Scientist: The target is a bacterial metalloregulator of the ArsR/SmtB transcription factor family: MDDKLLDELSLRAEIFKAMGHPSRLLILDTLAVGPRPVTDLANLVGDNMSTVSRHLSVLRTAGLIDSRRSANQIFYYLKVPCLPRFSACIQAEVKNRRKSRREDGSEPKCTQDCGLGGLSCQEP

The starting nanobody, numbered sequentially along its chain, is: QVQLVESGGGLVQSGDSLRLSCTASGRIDDFLLMGWYRQAPGKRRELVADITRGGGTYYADSVKGRFTISRDNTKDTVYLQMNSLKPEDTAVYYCNAYDPARVVRYWGKGTQVTVSS

Backbone model:
Amino acid sequence: MDDKLLDELSLRAEIFKAMGHPSRLLILDTLAVGPRPVTDLANLVGDNMSTVSRHLSVLRTAGLIDSRRSANQIFYYLKVPCLPRFSACIQAEVKNRRKSRREDGSEPKCTQDCGLGGLSCQEP
Amino acid sequence: QVQLVESGGGLVQSGDSLRLSCTASGRIDDFLLMGWYRQAPGKRRELVADITRGGGTYYADSVKGRFTISRDNTKDTVYLQMNSLKPEDTAVYYCNAYDPARVVRYWGKGTQVTVSS
């Protein structure tokens, strides 16, 4: 692997690492609907402010979210518009694994084209 | 396709209460968020309140303390209890649901709430 390819893959790997937490995934899914203040994100996630602020810092450092001031509040918003469709593709795999465990372990189904190419999905 | 049907709107006087209902044609457990938006004439549609599958809630500052959102999974229905209504609350109220697995927002057709002074 040449150095340029390694650099590119390492940057992408850091994005995946930032996403690798249930609370951060919930925050990202919530922000797909629209911007939210940090206090409302804490309530929606069900965690204290310091923990949610730490999660938001991880996501912002990875470039997935950012903040802006509106009136006397700071709002967070999603910066990567393709992220919700990628997350939906992964959710379809999670759903297929649950069905496969119940039934027979047959090949899982994807519910959505997430732009990965070559995937064939059946709508739910 | 999921359909959302609102009910409970109407004409009331300042200080009155109304309860809006939004019933889904499918299971509301499939939605990450359900909630209420409103649109007054000449204004943008604004988020009023929403509720997550886990019970977390959000309220716009203009309605905090007066409105309460709740959900009943057995009836696949979300409610908005609106107390101490003001003329400024006059709008068409829209139910909304977000399905993150399909990246789709479903909207109801809306229900009119009119608050006279």

Colleague: All the structures and binding effects here come from computation, not measurement.

Scientist: The first round changes the nanobody with T52N in CDR2 and P100N in CDR3. T52 rests against target L44, while P100 only grazes target D29, P84 and A88. What happens?

Colleague: The pair is expected to enhance affinity, and this design becomes the parent. N52 hydrogen-bonds to the backbone of L44 and N100 to D29, each also packing against its partner. The new bonds probably help, though this round cannot divide the credit.

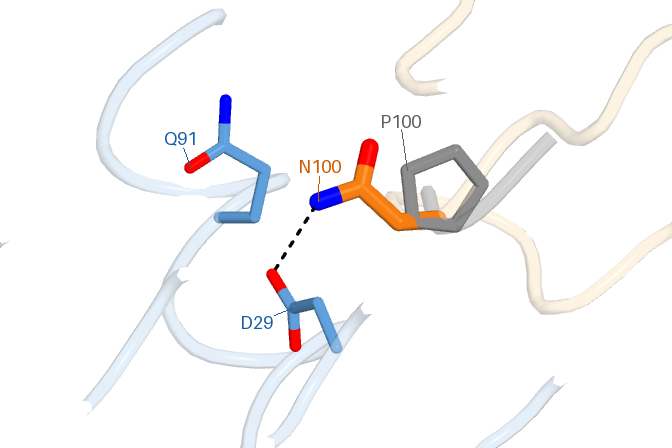
P100N near target D29 and Q91, with the old side chain gray, the new one orange and target residues blue. These views use one predicted model apiece and draw its polar contacts as dashes; only those that persist from model to model count as bonds in the text.

Scientist: What about T57H in CDR2? T57 just brushes target N43 and L44.

Colleague: That is a predicted gain, and it carries forward. H57 touches the same residues just as lightly, and binder N52 stops packing against L44, so the contacts don't explain the improvement.

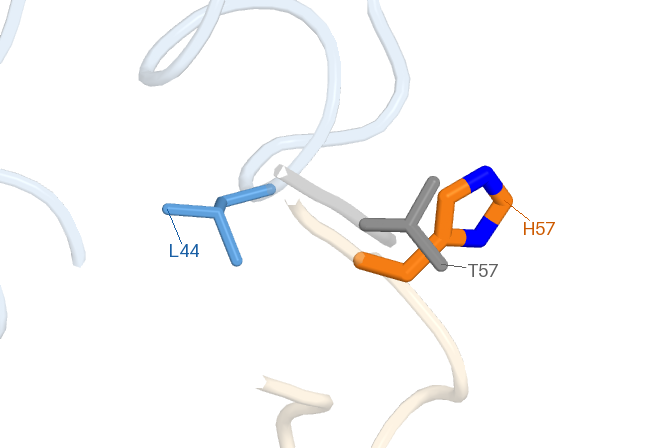
T57H beside target L44.

Scientist: Next come N52G and Y58K. N52 bonds to the backbone of target L44, and Y58 lies against target D40.

Colleague: A large predicted loss, so the parent stays. K58 packs against D40 and forms a salt bridge with it, and binder L32 picks up target L26, but G52 hardly reaches L44. Losing the hydrogen bond and loosening the loop with glycine may outweigh the new charge pair, although lysine could itself be at fault.

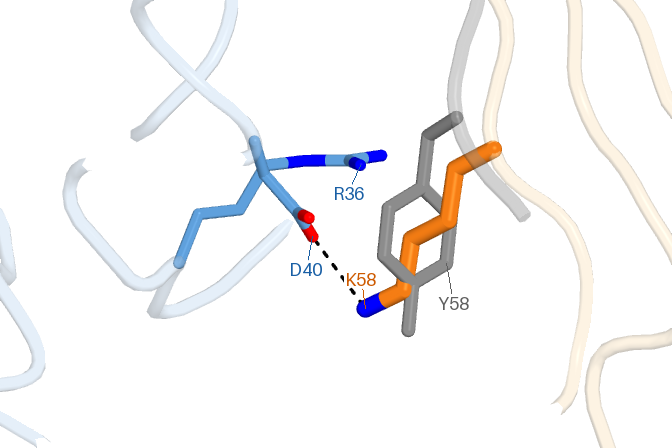
Y58K with target R36 and D40.

Scientist: How does N100F fare, replacing the asparagine that hydrogen-bonds to target D29?

Colleague: It is expected to reduce affinity sharply and is dropped. The ring lies against target D29, S87 and Q91, while binder A101 loses its contact with Q91. Phenylalanine has no side-chain donor, so it probably covers the aspartate without satisfying it.

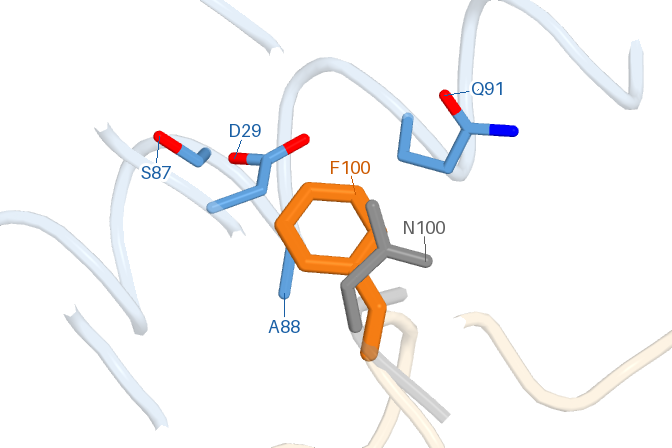
N100F among target D29, S87, A88 and Q91.

Scientist: In CDR1, L32 leans on target D29. What does L32V do?

Colleague: It is predicted to be damaging, and leucine stays. V32 scarcely meets D29, and binder A101 loses target Q91. Binder D30 gains a salt bridge to target K95, and binder R105 a hydrogen bond to the backbone of target V33, but these apparently don't compensate for the shorter reach.

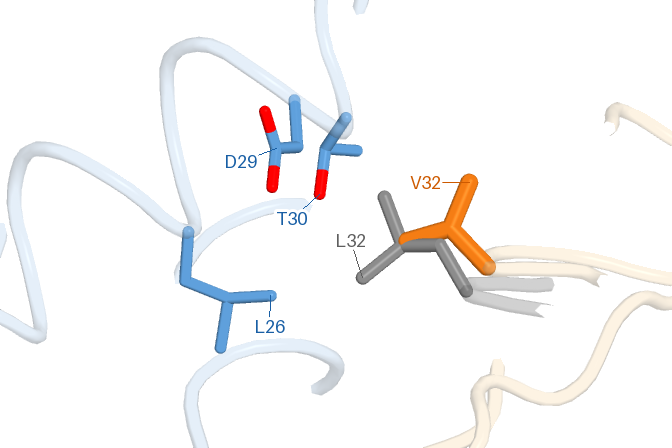
L32V near target L26, D29 and T30.

Scientist: Suppose D30W and A101M go in together. D30 skims target K95, and A101 sits against target Q91 and K95.

Colleague: The result is a predicted loss, and neither is kept. W30 finds no stable contact, while M101 meets target Q91 and A92 but no longer K95. Methionine may be too long for a close approach to that helix, though its effect can't be separated from tryptophan's.

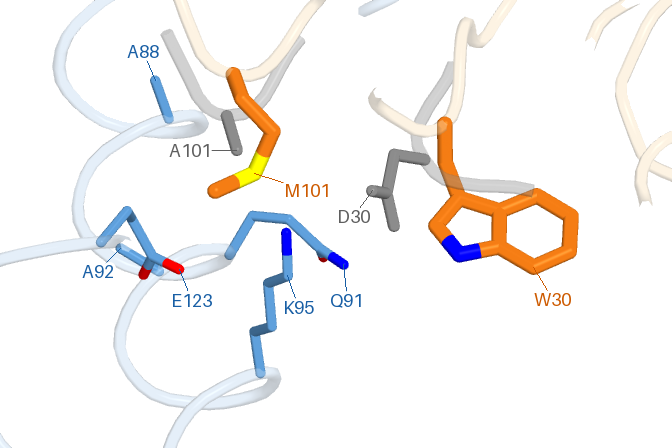
A101M and D30W with target A88, Q91, A92, K95 and E123.

Scientist: And D30E with Y98H? D30 has that faint contact with target K95, and Y98 in CDR3 covers target V33.

Colleague: Together they are predicted to be very damaging, so both are discarded. E30 has no lasting partner, and H98 still meets V33. A smaller, more polar ring may shield the valine less well, but the contacts change too little to explain so large a drop.

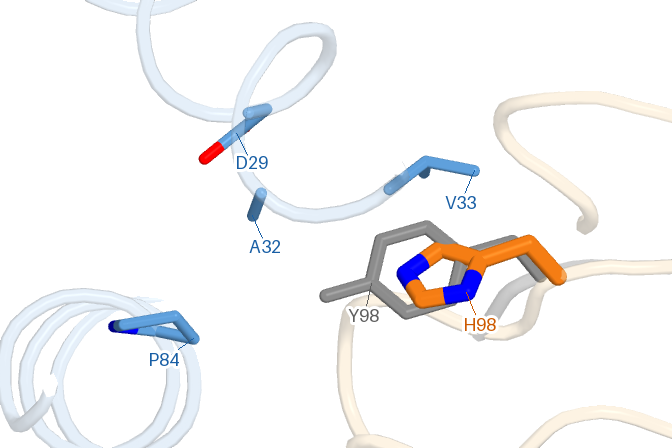
Y98H with target D29, A32, V33 and P84.

Scientist: N100V puts a small branched side chain where asparagine bonds to target D29. What is the outcome?

Colleague: Valine is expected to reduce affinity, and the parent stands. It packs against target D29, S87 and Q91, and binder R105 settles onto target V33. Since valine is close to asparagine in size, the missing hydrogen bond is the likelier cause.

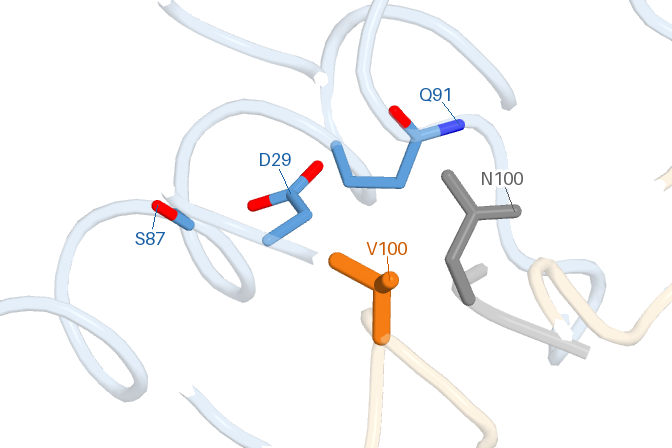
N100V beside target D29, S87 and Q91.

Scientist: What about N100Y, swapping that same partner of D29 for a ring with a hydroxyl?

Colleague: Also a predicted loss, though milder than with phenylalanine, and N100 remains. Y100 rests on target Q91 and makes no bond to D29. Its hydroxyl presumably sits too far out to stand in for the amide.

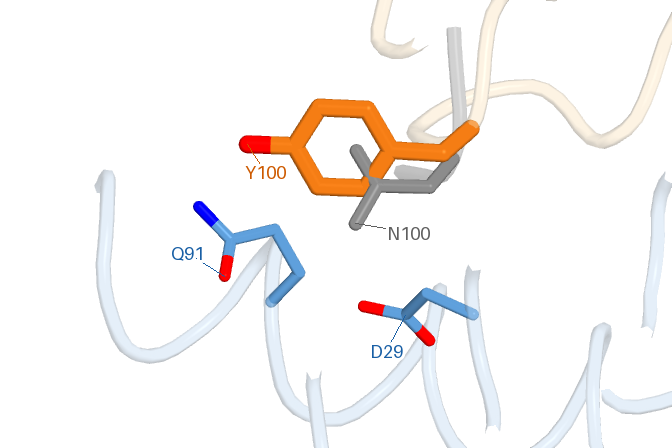
N100Y with target D29 and Q91.

Scientist: Further along CDR3, V103 contacts target P84 and R85. How does V103P do?

Colleague: Proline is predicted to be advantageous and joins the parent. It keeps both contacts and adds target A88. Its compact ring probably fits this helical surface well, and it may also steady the loop.

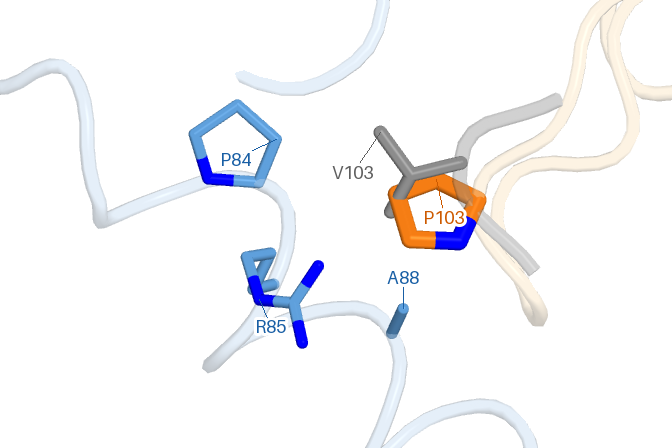
V103P beside target P84, R85 and A88.

Scientist: This round combines N100L and R105L. N100 bonds to target D29, while R105 only brushes target V33.

Colleague: The predicted loss is large, and neither carries forward. L100 lies against target D29 and Q91, L105 packs against V33, and binder A101 loses Q91. Giving up the D29 bond fits the other losses at position 100, but R105L may contribute too.

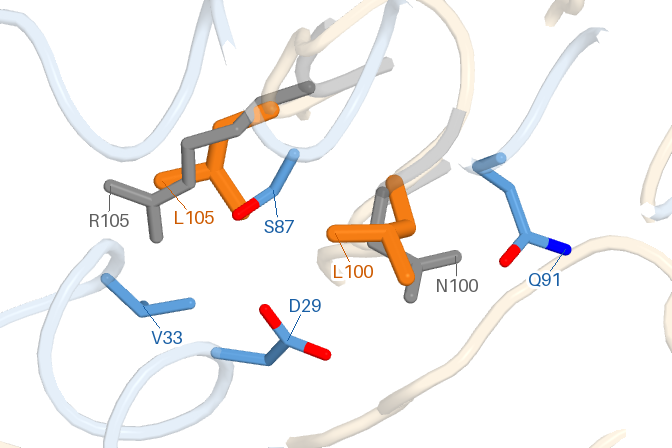
N100L and R105L with target D29, V33, S87 and Q91.

Scientist: What of L32D with D50L? L32 touches target D29, and D50 in CDR2 forms a salt bridge with target R36.

Colleague: They are expected to reduce affinity greatly and are set aside. The variant can't be placed reliably on the target, so its contacts are unknown. Chemically, D32 could repel D29, and L50 cannot pair with the charge of R36. Either might be responsible.

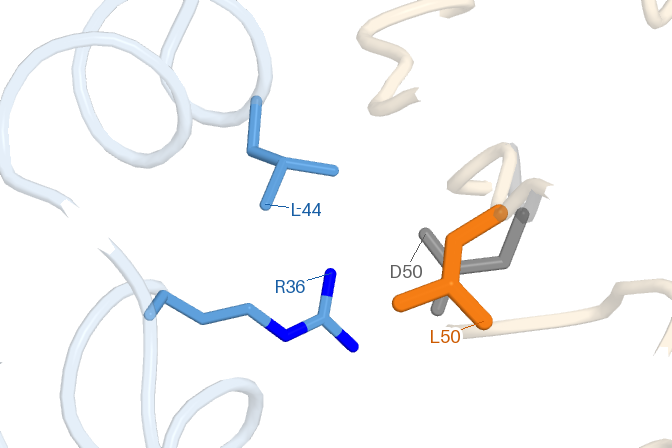
D50L near target R36 and L44, with the variant overlaid on the parent's pose.

Scientist: In the parent, A101 nestles against target Q91, A92 and K95. What follows from A101L alone?

Colleague: It is predicted to be damaging, so alanine stays. The pose shifts, leaving a backbone hydrogen bond between L101 and Q91. Binder L32 and L33 gain target L44 and R36 respectively, but binder R102 comes near the like charge of K95. Binder N52 loses its bond to L44, and binder Y58 and P103 lose target D40 and P84. Leucine seems too bulky to fit without moving the nanobody.

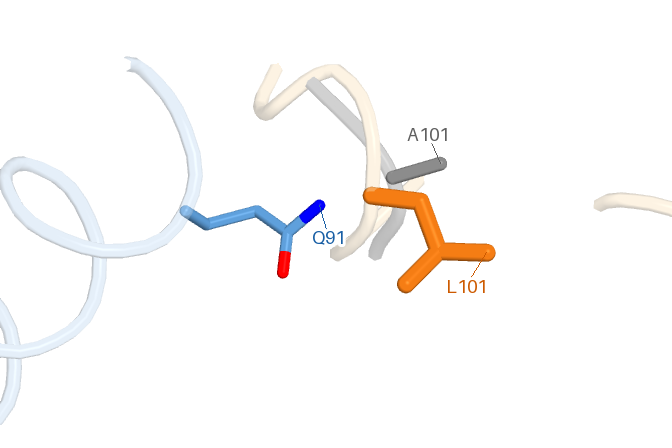
A101L beside target Q91, with the old binder overlaid on the new pose.

Scientist: Y58A removes the ring that lies against target D40. What does that do?

Colleague: It brings a large predicted gain and becomes part of the parent. A58 still contacts D40 and now reaches target L44 too. The small methyl group may let CDR2 sit closer to that helix than a long tyrosine or lysine allows.

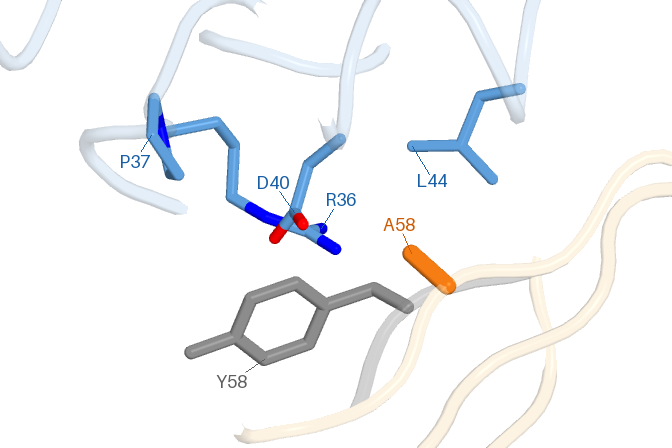
Y58A with target R36, P37, D40 and L44.

Scientist: And R53K in CDR2, where the arginine only grazes target Q91?

Colleague: The change is predicted to be tolerated, with essentially no effect, and the parent is retained. K53 touches Q91 just as faintly, so keeping the charge at a peripheral position probably disturbs little.

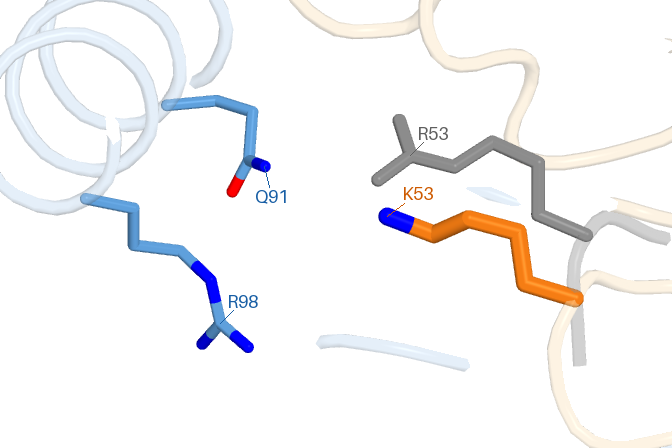
R53K near target Q91 and R98.

Scientist: Which design comes out best overall?

Colleague: The one carrying T52N, T57H, Y58A, P100N and V103P. It shows a large predicted gain over the start, and its interface is modelled with confidence. Its sequence is: QVQLVESGGGLVQSGDSLRLSCTASGRIDDFLLMGWYRQAPGKRRELVADINRGGGHAYADSVKGRFTISRDNTKDTVYLQMNSLKPEDTAVYYCNAYDNARPVRYWGKGTQVTVSS

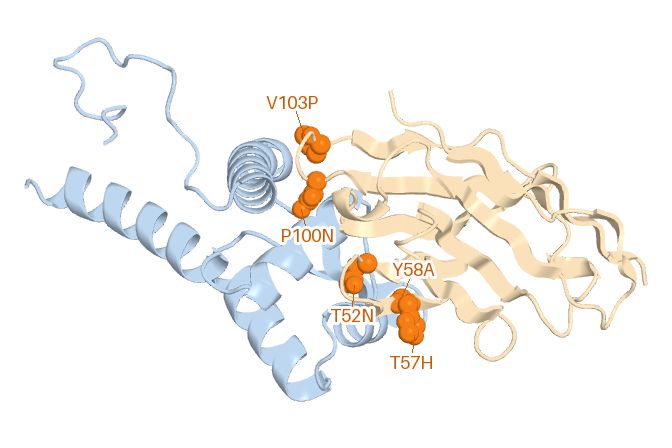
The whole final complex, with the target pale blue, the binder pale orange and side chains that differ from the start as orange spheres.

Scientist: So what does this target want from a binder?

Colleague: The predictions favor well-placed polar groups surrounded by compact packing. Asparagine at binder position 100 hydrogen-bonds to target D29, and every replacement tried there fares worse. Binder N52 bonds to the backbone of target L44, and binder D50 pairs with target R36, though neither is tested alone. In the final model, target K95 also takes a salt bridge from binder D99 and a backbone hydrogen bond with binder D30.

Against the target's helices, the predictions favor small binder residues: alanine at 58 against D40 and L44, alanine at 101 against Q91, A92 and K95, and proline at 103 against P84, R85 and A88. More reach seems useful at binder L32, which meets target L26 and D29, and perhaps at binder Y98, which covers target A32 and V33.

They argue against bulk at 58 or 101, shortening L32, and trading polar partners for hydrophobic ones, above all at 100. Extra contacts alone don't ensure a predicted gain, especially when they cost a hydrogen bond or displace the pose.